Engineer: The target is protein GrpE from Helcococcus: MKKDKNKETIEKDLEKESEEEVAEETKNEESSKNSEEEIKEESSSNENEESVDENAKLKDSLLRLQADFSNYKRRVEKEKADIHKYAAESIITKLLPVLDNFDRAFKEVQEEDKEDAFTKGIELIRQDLDKILVQEGLEVIESDNQKFDANLHHAVFMEENDEVESEHIIETFQKGYKLKDKVIRPAMVKVSK

The starting minibinder is: SLEEMRKELKEMEDDIGKDAKDIVKDNKEIIKNGIKDFDKIYDKLKKLIEKLKKFLKKLKKLN

Computed backbone of the complex, before any changes:
Amino acid sequence: MKKDKNKETIEKDLEKESEEEVAEETKNEESSKNSEEEIKEESSSNENEESVDENAKLKDSLLRLQADFSNYKRRVEKEKADIHKYAAESIITKLLPVLDNFDRAFKEVQEEDKEDAFTKGIELIRQDLDKILVQEGLEVIESDNQKFDANLHHAVFMEENDEVESEHIIETFQKGYKLKDKVIRPAMVKVSK
Amino acid sequence: SLEEMRKELKEMEDDIGKDAKDIVKDNKEIIKNGIKDFDKIYDKLKKLIEKLKKFLKKLKKLN
């Protein structure tokens, strides 16, 4: 196994710029230039021509392999980005009903039960869930006392109200959420006419 | 390998979603029965959070 590609010689030819340089394609076309330096071998026979042809085939194979690897790498990075982008959104969306039910349950806890150890334990574990979701970029959409915005809110009812300005939110029936600036669920609200 | 990861994440997501539905169902009973059934939900919530942490950790390994 001594045919020793002799990477040393190749590396010396690269001397200056980084390797991402077109230099690799230039070297793959190098067979035409190498024939200048091997003039004395050119006069010989089929052995030189077969050796040059094999080097050209090897260079073509290496170039093709490099292109295939580059395309594969790019595809894998794109697939990773797509998975990362949508997977957290999908699972967090499925957890929103859990958050909704906790909000409802805590509203309906009796005053005497609020001091109970289990009630406080549930509050703490709910806060742990909140921390995890906020770290992933989850945000509650502001709706109480806000002007209705069709990009953030969904009007379930409209009602005339003397105390709330027209097109403002009277009440929030269900919290809306954003994940990294994307609305994954609008807030369900009652709007003043 | 990436396809195996995608399949694994989908299975974890479906499992978490099922647990979330069970928690929602149990929580409706708590609203009716007061505080007595919080024990049922407490353990399920801890389990859900552990599964979610595993999911997010696996998702981070893709980066």

Analyst: All structures and effects on binding here are computed predictions, not measurements.

Engineer: If the binder acquires Val24→Met, which way would binding move?

Analyst: Sharply downward, the prediction says. Val24, in the binder's first helix, rests against target Pro97, Val98 and Asn101, with a backbone hydrogen bond to Asn101. The methionine variant cannot be placed reliably, perhaps because the longer chain lacks room. The starting design remains the parent.

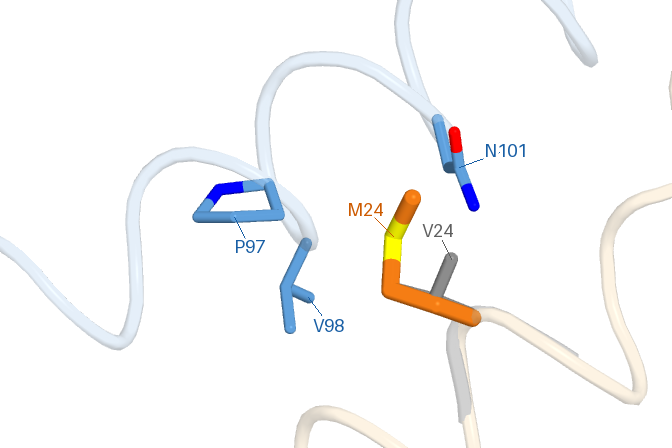
Val24→Met overlaid on the parent's pose, with the old side chain gray, the new one orange, and target Pro97, Val98 and Asn101 blue. In every panel, a dashed line is a polar contact in that particular model; only those that persist from model to model count as bonds in the text.

Engineer: How does Leu52→Met change binding?

Analyst: It severely erodes predicted binding. Leu52, in the second helix, meets target Leu95 and Ile132, whereas the variant has no dependable bound arrangement. Branched leucine may fit this hydrophobic patch better than flexible methionine. Leucine stays.

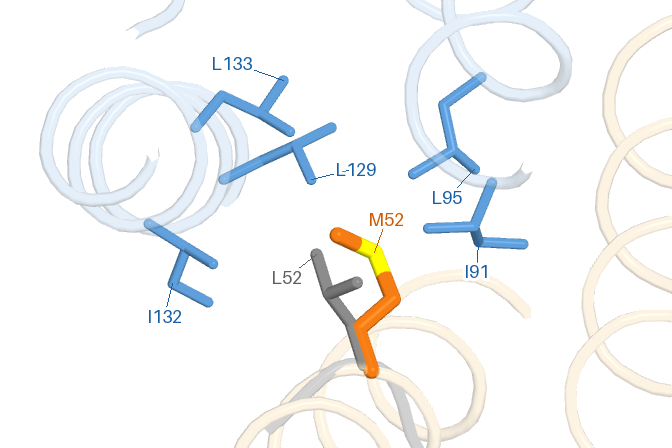
Leu52→Met beside target Ile91, Leu95, Leu129, Ile132 and Leu133.

Engineer: How would you characterise Leu45→Met?

Analyst: Favourable: predicted binding improves. Leu45, also in the second helix, contacts target Phe102 and Ile125. Methionine keeps both and reaches target Val98 and Leu129, suggesting that its length covers more of this hydrophobic surface. Although binder Asn27 loses a hydrogen bond to the backbone of target Asn101, this variant becomes the parent.

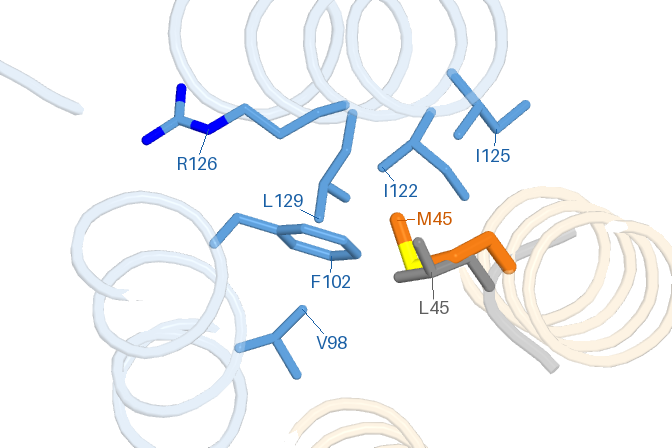
Leu45→Met among target Val98, Phe102, Ile125 and Leu129.

Engineer: Does the Leu52→His variant gain or lose affinity?

Analyst: It is predicted to lose a great deal. Leucine's contacts with target Leu95 and Ile132 give way to an uncertain placement of the binder. A polar ring probably suits those oily neighbours poorly, and the mutation is dropped.

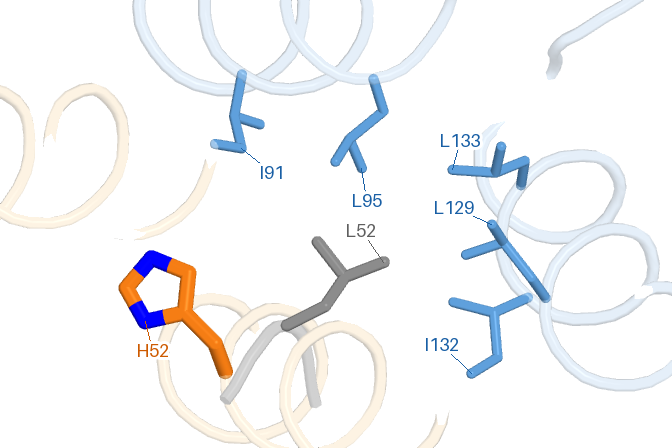
Leu52→His overlaid on the parent's pose, near target Leu95, Leu129 and Ile132.

Engineer: Suppose the parent, now carrying Met45, acquires Leu52→Met. Where would binding go?

Analyst: Far downward again, by prediction. No trustworthy arrangement emerges to compare with leucine's fit against target Leu95 and Ile132. Since a hydrophobic and a polar replacement both fare badly, shape seems to matter here. Leu52 is retained.

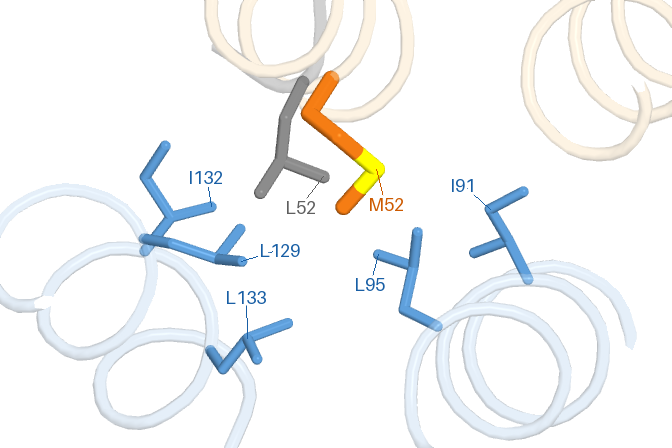
Leu52→Met with target Ile91, Leu95, Leu129, Ile132 and Leu133.

Engineer: Briefly, what does Asn63→Gln do to binding?

Analyst: It leaves predicted binding about as it is. Asn63, at the binder's tail, touches and hydrogen-bonds to target His84. Glutamine keeps the contact without the bond, which therefore looks dispensable. Elsewhere, binder Ile35 picks up target Asp113. The parent is unchanged.

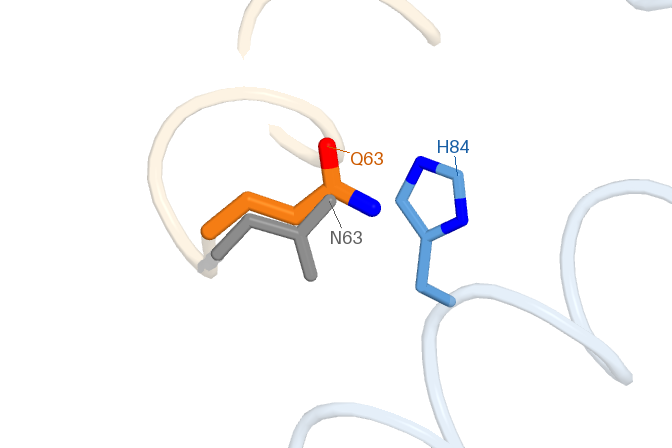
Asn63→Gln next to target His84.

Engineer: What is the effect of Met45→Val?

Analyst: Unfavourable: modelled binding suffers. Valine still meets target Phe102 and Ile125 but gives up Val98 and Leu129. Leucine also misses those residues, so reach plausibly explains methionine's advantage over both. Met45 stays.

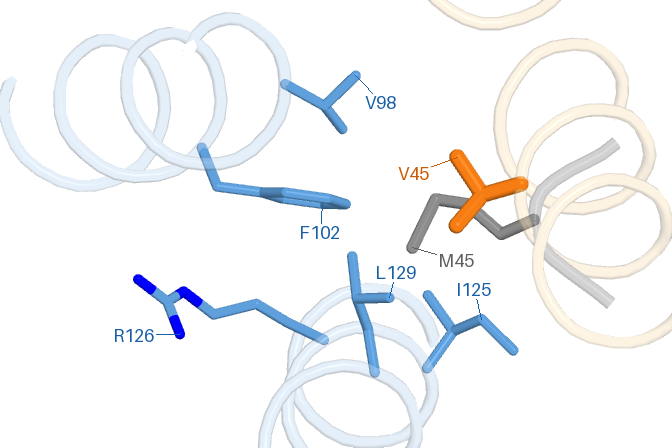
Met45→Val among target Val98, Phe102, Ile125 and Leu129.

Engineer: Is affinity gained or lost with Ile35→Pro?

Analyst: Gained, by a large predicted margin. In the parent, this loop isoleucine has no consistent target partner, and proline only grazes target Val109, Asp113, Phe118 and Thr119. Those contacts hardly explain the gain. Proline restricts the backbone, so it may steady the turn between the binder's helices. Pro35 joins Met45 in the parent.

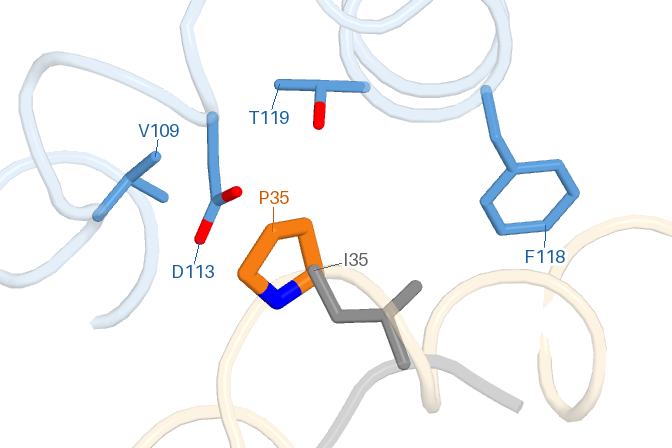
Ile35→Pro near target Val109, Asp113, Phe118 and Thr119.

Engineer: If that parent takes on Asn27→Leu, which direction does binding move?

Analyst: Upward, according to the prediction. Both side chains lie against target Asn101 and Phe102 from the first helix, but leucine, similar in size and nonpolar, probably suits the phenylalanine ring better. Binder Lys28 also gains contact with target Asn101, while binder Met45 loses target Val98. Leu27 is carried forward.

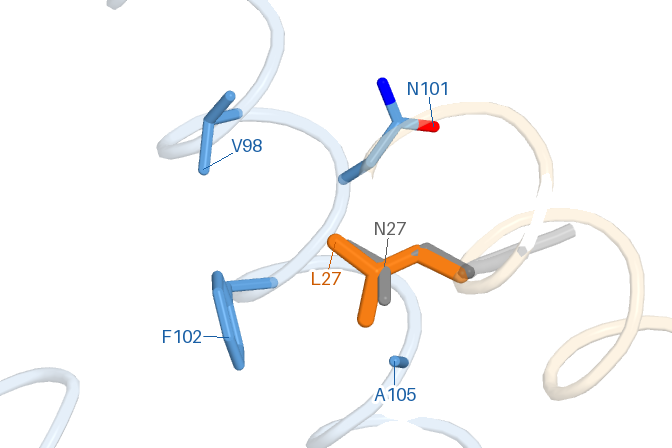
Asn27→Leu facing target Val98, Asn101, Phe102 and Ala105.

Engineer: How does Leu27→Gly alter binding?

Analyst: It erodes computed binding. Glycine loses target Phe102 and only brushes Asn101, which binder Lys28 also releases. Binder Val24 regains its backbone hydrogen bond to that asparagine, and binder Pro35 and Met45 pick up target Asp113 and Val98 respectively. These gains apparently cannot replace leucine's surface, and glycine may also loosen the helix. Leu27 stays.

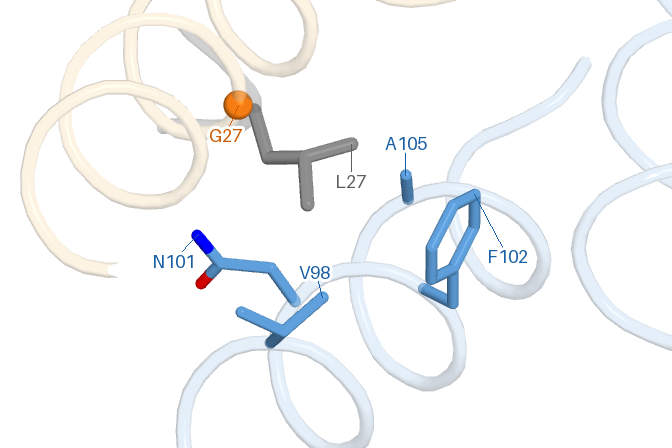
Leu27→Gly beside target Val98, Asn101, Phe102 and Ala105.

Engineer: Characterise the effect of Tyr42→Phe.

Analyst: Neutral: predicted binding is essentially unaltered. Either ring extends from the second helix to target Gly121, Ile122 and Ile125, so the hydroxyl appears unnecessary. Binder Lys46 gains target Ile125, while binder Leu62 and Asn63 lose target Lys80 and His84 respectively. The parent keeps tyrosine.

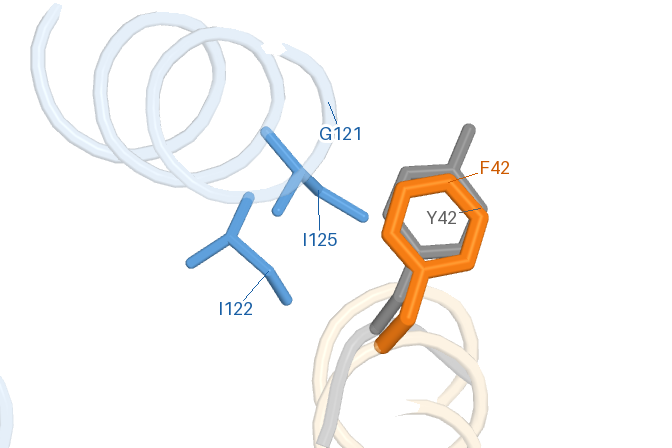
Tyr42→Phe with target Gly121, Ile122 and Ile125.

Engineer: Does the Glu13→Asp variant gain or lose affinity?

Analyst: Neither; expected affinity is about the same. From the first helix, aspartate preserves glutamate's hydrogen bond to target Ser90 and salt bridge with Lys94, which may be why either acid serves. It adds a hydrogen bond to the backbone of target Ile91, and binder Lys10 no longer sits near the like-charged target Lys94, yet no clear benefit follows. Glu13 remains.

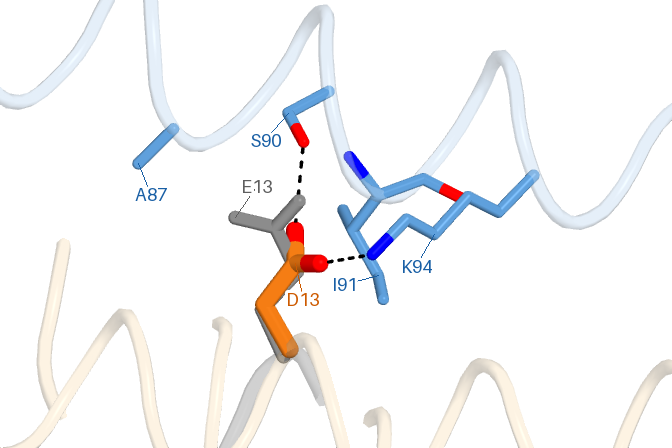
Glu13→Asp near target Ala87, Ser90, Ile91 and Lys94.

Engineer: In a trial of Tyr42→Ser, where would binding move?

Analyst: Probably nowhere; the prediction stays flat. Serine gives up the ring's contacts with target Gly121 and Ile122 and only skims Ile125. The ring evidently contributes less than its contacts suggest. The parent stands.

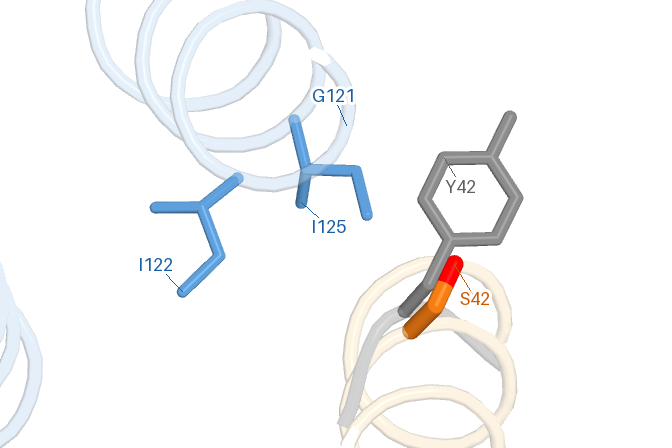
Tyr42→Ser beside target Gly121, Ile122 and Ile125.

Engineer: What does Asp39→Lys do to binding?

Analyst: It leaves modelled binding much as it is. Both residues touch target Phe118 from the second helix, and neither forms a salt bridge with the target, which may explain why reversing the charge matters so little. Binder Ile30 and Met45 gain target Ala105 and Val98 respectively, but the mutation is not kept.

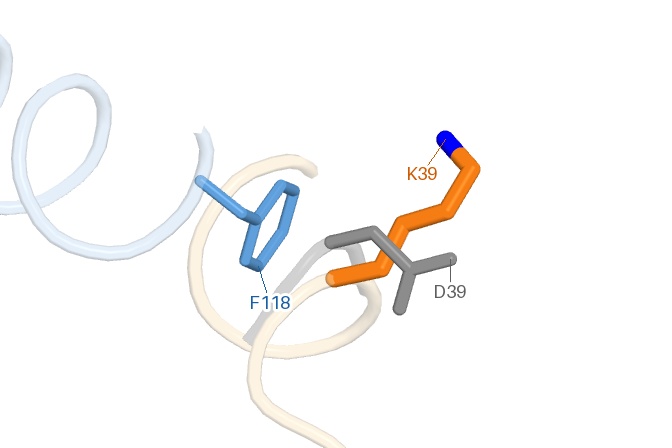
Asp39→Lys next to target Phe118.

Engineer: How would you describe the effect of Lys54→Ala?

Analyst: Neutral: computed binding hardly shifts. Neither residue at this second-helix position engages the target consistently. Binder Asn63 loses contact with target His84, as in several other neutral trials. Lys54 stays.

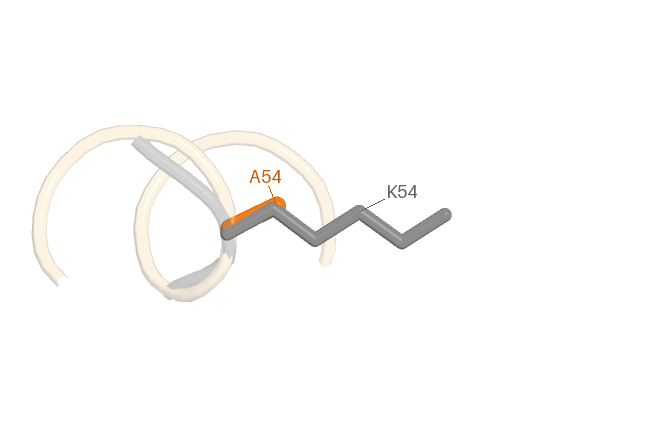
Lys54→Ala, with no target residue close enough to draw.

Engineer: Does Lys18→Ala raise or lower affinity?

Analyst: Neither; predicted affinity is roughly unchanged. This first-helix position has no lasting target contact before or after, so trimming it presumably removes nothing from the interface. Lys18 stays.

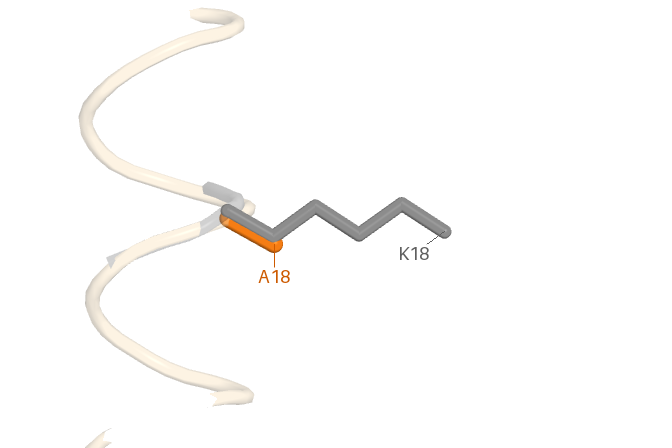
Lys18→Ala, with no target residue near enough to show.

Engineer: Which design is best overall, and what does this target want from a binder?

Analyst: The best carries Asn27→Leu, Ile35→Pro and Leu45→Met, with a confidently modelled interface and far better predicted binding than the start. Its sequence is: SLEEMRKELKEMEDDIGKDAKDIVKDLKEIIKNGPKDFDKIYDKMKKLIEKLKKFLKKLKKLN

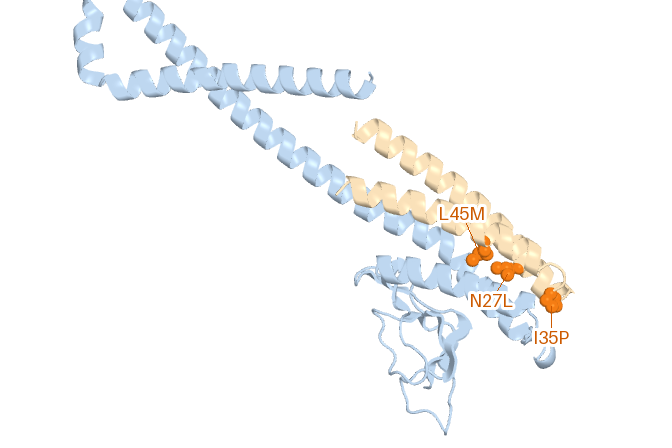
The whole final complex, with the target pale blue, the binder pale orange, and side chains that differ from the start as orange spheres.

Analyst: The predictions favour closely fitted hydrophobic side chains along the target's helices. That means binder Met45 reaching target Phe102, Ile125 and Leu129, binder Leu27 against target Asn101 and Phe102, binder Val24 against target Pro97 and Val98, and binder Leu52 against target Leu95 and Ile132. They strongly favour proline at loop position 35, possibly for its rigidity. Either acid at binder position 13 pairs with target Lys94, while binder positions 18, 39, 42, 54 and 63 tolerate the mutations tried.

They disfavour shortening binder position 45 to valine or stripping position 27 to glycine, and above all they disfavour methionine at 24 and methionine or histidine at 52.